A minibinder for a Pyrobaculum ferredoxin subunit

The target is a Pyrobaculum protein annotated as a ferredoxin subunit of nitrite reductase and ring-hydroxylating dioxygenase.

Target sequence: MVMVKVIEVAKLPEKAPVPVAVGTKALLVVKDGDKIYVADGICPHGRWLLSLGTYRDGHLTCKGHGTVYNLETGEGELKGYKYYIRTYEAVIKDGAVYVEI

Starting binder: SEYLKFADAQAFLRFARVLQAEKRRDPDVNVFRDPDFRRYVDELLRAYAKDHSPAELAELRAIRRELFQ

Co-folded model of the target and the binder:
Amino acid sequence: MVMVKVIEVAKLPEKAPVPVAVGTKALLVVKDGDKIYVADGICPHGRWLLSLGTYRDGHLTCKGHGTVYNLETGEGELKGYKYYIRTYEAVIKDGAVYVEI
Amino acid sequence: SEYLKFADAQAFLRFARVLQAEKRRDPDVNVFRDPDFRRYVDELLRAYAKDHSPAELAELRAIRRELFQ
């Protein structure tokens, strides 16, 4: 496992997803005060780009069919069905976000 | 707000390359059939055009073409 730089914290808006390429992965990042969420950027339900969705209170709603993902756990739900995205623990170092890949 | 989602023009280029690889891996992905997503990509290309070399722009245009063919 290798710690990989994702994005400078100064480039993150508050409470809005930012798409980031990390290696071969399309991820998203959300800063919400002291919390920084990092997760898969492509919804497993229809492969929509999650950064086009709507963020609110630790949750991200997919633009496609409206699956709501908890960014802390990666669990999403739509109409009684569960969907999952991988989340990554964000480590802040020297003003930048890092994750282990 | 939509135009400020990427850290910079190089971040957009790197992300476009990941999308290209994703399209090649799974060409029937729903997002590549979404006209709103196509419009978003076209807006990003215009927004970042002056911040890329001619070679980078040619690559981005080729990627855009492949994504939505």
């Amino acid at each position: 496992m290798v710690m990989v730089k994702v994005i400078e914290v100064a480039k993150l808006p508050e409470k809005a997803p930012v798409p980031v390429a990390v290696g071969t992965k399309a991820l998203l990042v959300v800063k919400d005060g002291d919390k920084i969420y990092v997760a898969d950027g492509i919804c497993p339900h229809g492969r929509w780009l999650l950064s086009l969705g709507t963020y609110r209170d630790g949750h991200l709603t997919c633009k496609g069919h409206g699956t709501v993902y908890n960014l802390e756990t990666g669990e999403g739900e739509l109409k009684g069905y569960k969907y999952y995205i991988r989340t990554y623990e964000a480590v802040i170092k020297d003003g930048a976000v890092y994750v282990e890949i | 707000s939509e135009y400020l989602k990427f850290a910079d023009a190089q971040a957009f280029l790197r992300f476009a390359r990941v999308l290209q690889a994703e399209k090649r891996r799974d060409p029937d992905v729903n997002v590549f059939r979404d006209p709103d997503f196509r419009r978003y990509v076209d807006e990003l290309l215009r927004a970042y055009a002056k911040d890329h070399s001619p070679a980078e722009l040619a690559e981005l245009r080729a990627i855009r073409r492949e994504l939505f063919q």

All structures and binding effects described here are computed predictions, not measurements.

Trial 1. R14→A makes predicted binding essentially no different. This position in the binder's second helix only grazes target A21, whether as arginine or alanine, so the long, charged side chain seems to add little. The starting binder remains the parent sequence.

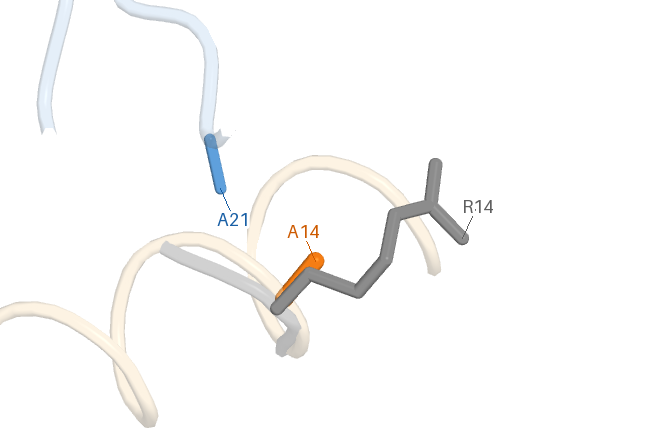
R14→A near target A21, with the old side chain in gray, the new one in orange and the target residue in blue. Here and below, any dashes link polar atoms that lie close in one sampled model; the text goes by what most predictions agree on, which may be fewer bonds.

Trial 2. E2→P with F6→A presumably makes the binder superior to the parent sequence in modelled binding. Both lie in the first helix, and the pose shifts. P2 rests on target P13, where the glutamate had no steady partner, and position 6 moves from target P19 to target V18. Binder Y3 gains target P17 and V18, while binder V31 trades packing on target W48 for a backbone hydrogen bond to target R47. Removing the bulky ring may let the helix reseat, but neither substitution can be credited alone. Both are carried forward.

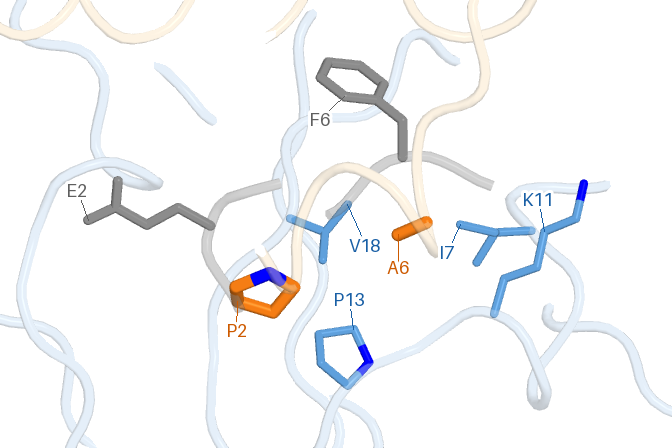
E2→P and F6→A with target I7, K11, P13 and V18, the old binder overlaid on the new pose.

Trial 3. With A6→G and V18→L, predicted engagement of the target wanes sharply. In the parent sequence, binder A6 touches target V18, and binder V18, in the second helix, fits against target T24, K25 and A26. The variant cannot be placed reliably. Glycine may loosen the first helix, or leucine may crowd its site.

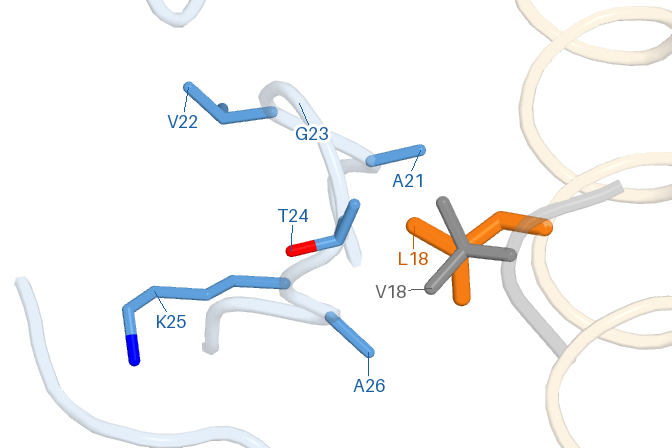
Binder V18→L beside target A21, T24, K25 and A26.

Trial 4. A21→G with E22→K, both in the second helix, appears detrimental to predicted binding. Binder position 21 has no steady partner either way. Binder E22 forms a salt bridge with target R47, whereas the lysine lies against target I42. Charge reversal is a plausible cause, though glycine could also destabilize the helix.

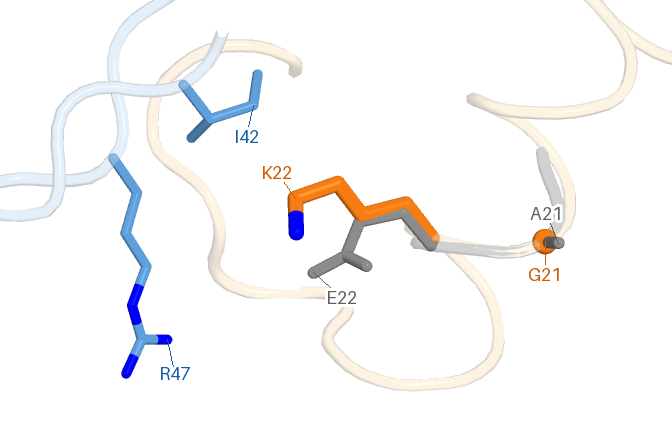
Binder A21→G and E22→K with target I42 and R47.

Trial 5. E22→L severely compromises predicted affinity for the target. Leucine, like lysine, meets target I42 and cannot pair with target R47, and binder P2 and Y3 lose some packing. With no second substitution involved, this suggests that the salt bridge is worth more than the hydrophobic contact replacing it.

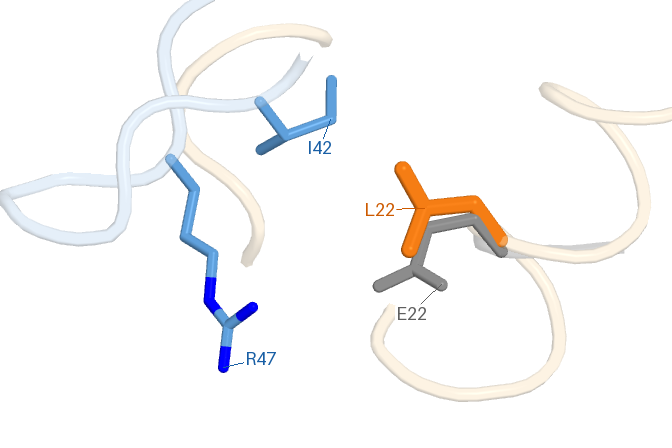
E22→L with target I42 and R47.

Trial 6. D8→L makes computed binding much weaker. D8, in the loop after the binder's first helix, pairs with target K11, and the leucine variant has no dependable pose. The cost could come from losing the charge or from altering the loop, since aspartate often stabilizes turns.

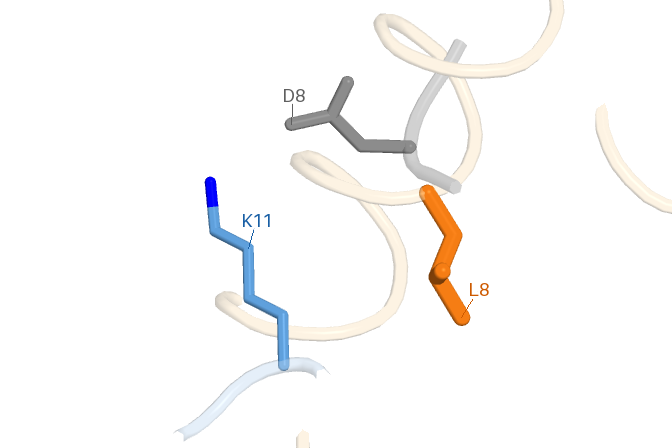
D8→L with target K11.

Trial 7. F37→L presumably leaves the binder inferior to the parent sequence in predicted binding. From the third helix, the phenylalanine spans target L49 and L52, while leucine reaches only the latter. Binder P2 and Y3 also lose contacts, although binder V18 and V31 gain some. This hydrophobic patch seems to need the ring's reach.

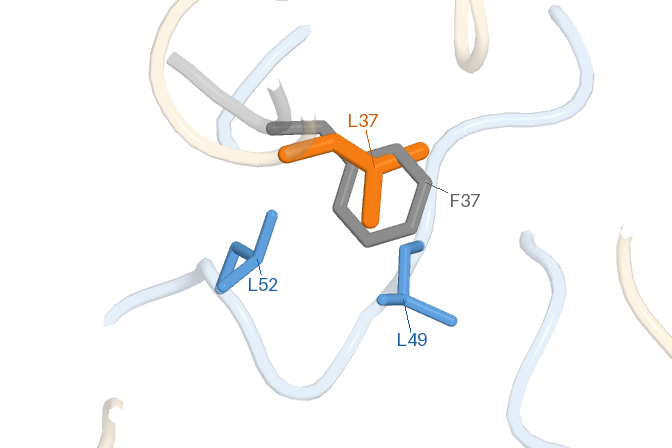
F37→L with target L49 and L52.

Trial 8. Modelled engagement of the target by the Y3→E variant wanes. The tyrosine, in the first helix, lies along target P17, V18 and P19 and hydrogen-bonds to the backbone of target P17 and S51. Glutamate keeps none of this, and binder P2 leaves target P13. A carboxylate is probably a poor match for that largely nonpolar stretch.

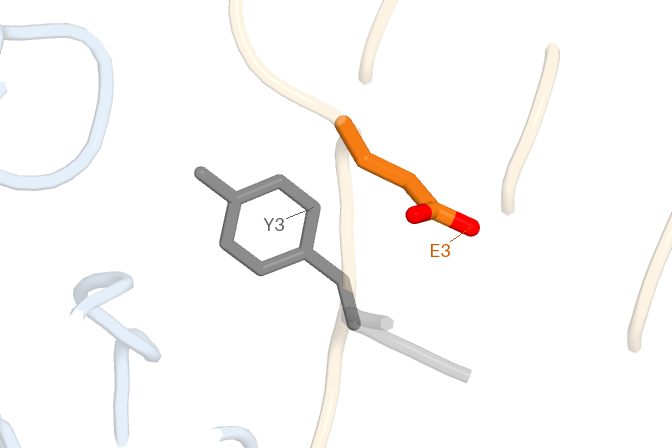
Y3→E, with the old binder overlaid on the new pose.

Trial 9. D34→I appears highly detrimental to predicted binding. D34, in the loop before the binder's third helix, sits against target W48 and forms a salt bridge with target K63. Isoleucine is uncharged and branches near the backbone. Either feature could matter, but there is no trustworthy pose to show what happens.

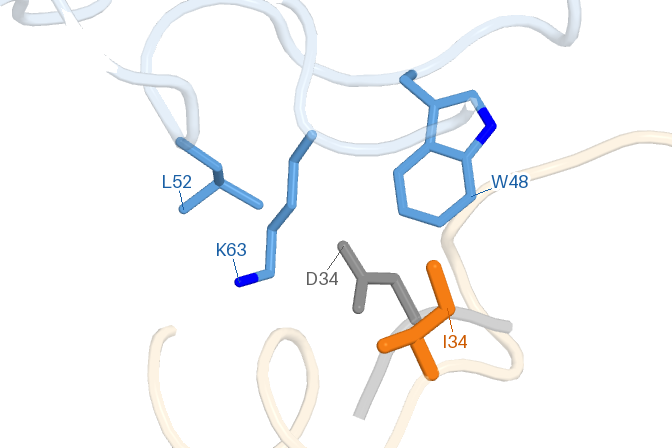
D34→I with target W48, L52 and K63.

Trial 10. A6→V with D36→E greatly compromises expected affinity. Valine only brushes target V18 and P19, and binder Y3 loses its packing against target P17 and V18. In the third helix, E36 keeps the salt bridge to target K63 but not the aspartate's packing against it. Both sites may prefer the smaller residue, though their effects cannot be separated.

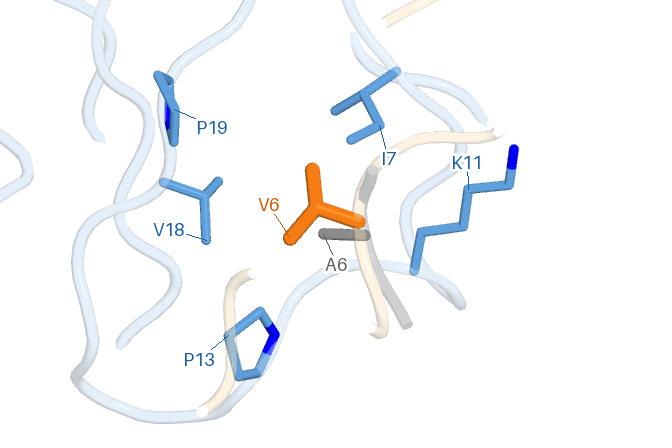
A6→V with target I7, K11, P13, V18 and P19.

Trial 11. P2→M makes predicted binding far weaker. Methionine finds no steady partner in place of target P13, and binder Y3 and A6 both come off target V18. New contacts with target I7 and A21 evidently do not compensate. The compact, rigid proline probably helps seat the start of the first helix.

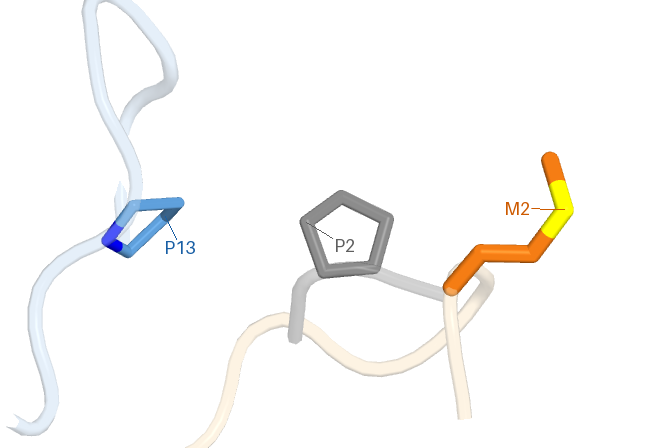
P2→M with target P13.

Trial 12. V18→L with H52→L presumably makes the binder far inferior to the parent sequence in computed binding. Binder H52 is a loop residue with no steady target contact, and the variant cannot be positioned with confidence. Both variants carrying L18 behave this way, which suggests limited room against target T24, K25 and A26, although that substitution is not tested alone.

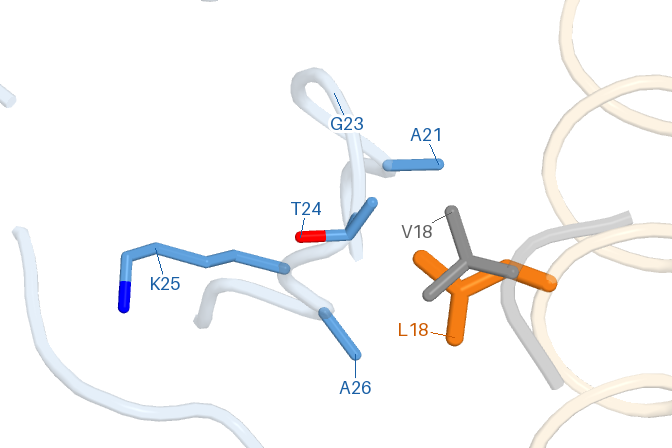
Binder V18→L with target A21, G23, T24, K25 and A26.

Trial 13. Predicted engagement by the D8→G variant falls steeply. The salt bridge to target K11 disappears, binder Y3 loses packing on target P17 and V18, and binder F15 leaves target V20. Since bulky leucine and flexible glycine both fare badly, the aspartate may contribute loop geometry as well as charge.

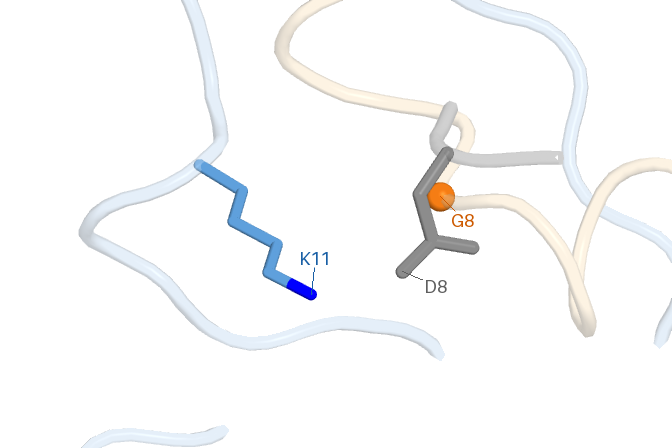
D8→G with target K11.

Trial 14. L19→M appears beneficial to predicted binding. Leucine, in the second helix, only skims target A26 and I42, whereas methionine settles against target I42, probably because its unbranched chain reaches further. Binder V18 gains target A21 and binder V31 regains target W48, while binder F15 gives up target V20 and A21. M19 joins the parent sequence.

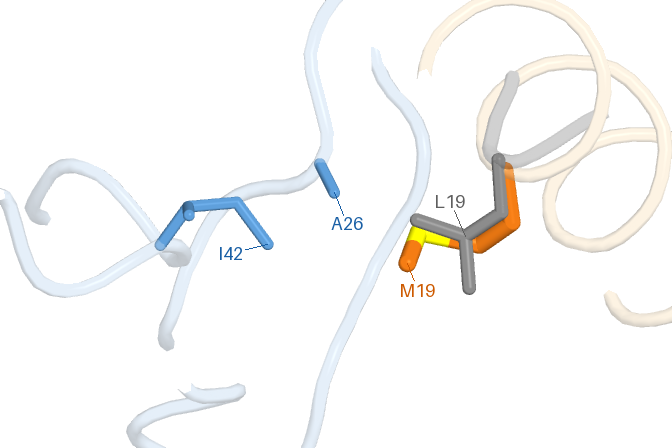
L19→M with target A26 and I42.

Trial 15. D34→N severely compromises modelled affinity. Asparagine has nearly the same shape and still touches target W48, but it loses the salt bridge to target K63. Binder D8, N30 and Y40 also shed contacts. Taken with the isoleucine result, this points to the negative charge as what position 34 needs.

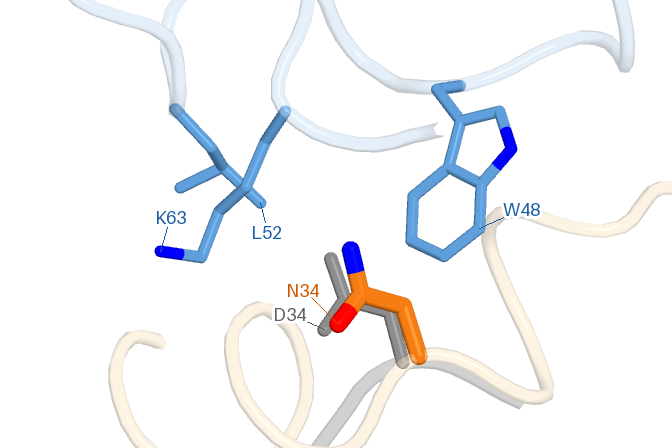
D34→N with target W48, L52 and K63.

Trial 16. Y40→M makes predicted binding stronger. The tyrosine, in the third helix, touches target P19, while methionine reaches both target P19 and L52, perhaps because it can flex to fit. Binder K5 gains target K11 and P13. Binder V18 loses target A21, and binder D8 loses its salt bridge to target K11, so that pairing seems dispensable in this setting. M40 is carried forward.

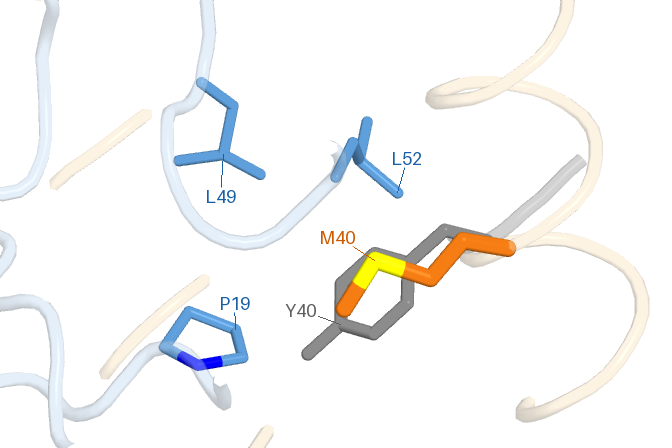
Y40→M with target P19, L49 and L52.

Trial 17. D8→E with F15→Y presumably leaves the binder far inferior to the parent sequence in predicted binding. Either acid at position 8 merely grazes target K11. Binder F15, in the second helix, contacts target P19, A26 and L49, while tyrosine exchanges the last two for target V20 and A21. Binder Y3 and K5 also lose packing. The added hydroxyl may displace the ring from a nonpolar site, but the longer loop residue could share the blame.

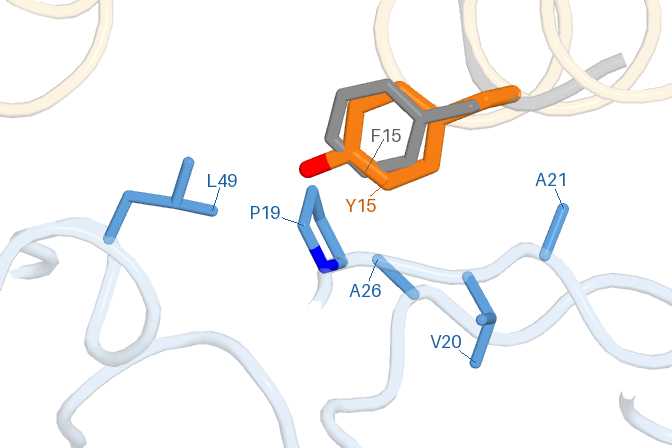
F15→Y with target P19, V20, A21, A26 and L49.

The best design is that of trial 16, which carries E2→P, F6→A, L19→M and Y40→M and is predicted to bind far better than the start.

Final sequence: SPYLKAADAQAFLRFARVMQAEKRRDPDVNVFRDPDFRRMVDELLRAYAKDHSPAELAELRAIRRELFQ

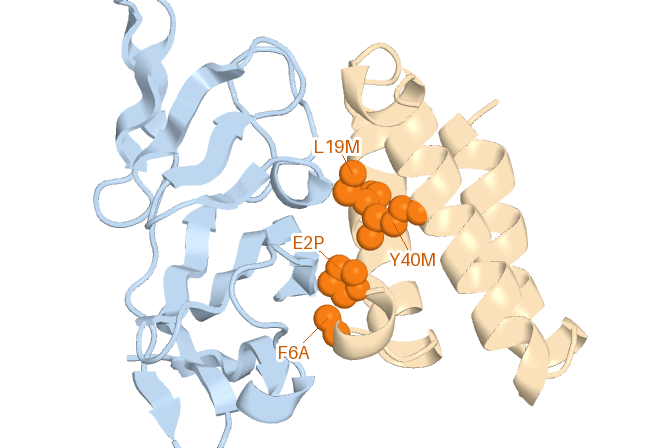
The whole final complex, with the target in pale blue, the binder in pale orange and side chains that differ from the start as orange spheres.

The predictions favor a binder that covers the target's nonpolar surface with closely sized side chains. In the first helix, that means proline at 2 against target P13, tyrosine at 3 along target V18 and P19, and alanine at 6. Phenylalanines at 15 and 37 share target L49, and valine at 18 fits target T24 through A26. Flexible methionines suit position 19, against target I42, and position 40, against target P19 and L52.

Alongside this packing, they favor acids facing the target's basic residues: binder E22 for target R47, and binder D34 and D36 for target K63. Binder N30 and V31 add hydrogen bonds to the backbone of target G46 and R47, and aspartate remains the safest choice at binder position 8. The predictions argue against removing the charge at binder positions 22 or 34, replacing the proline at 2, or giving up the rings at 3 and 37. On the less certain evidence of paired substitutions, they also discourage glycine or valine at 6, tyrosine at 15, leucine at 18 and glutamate at 36.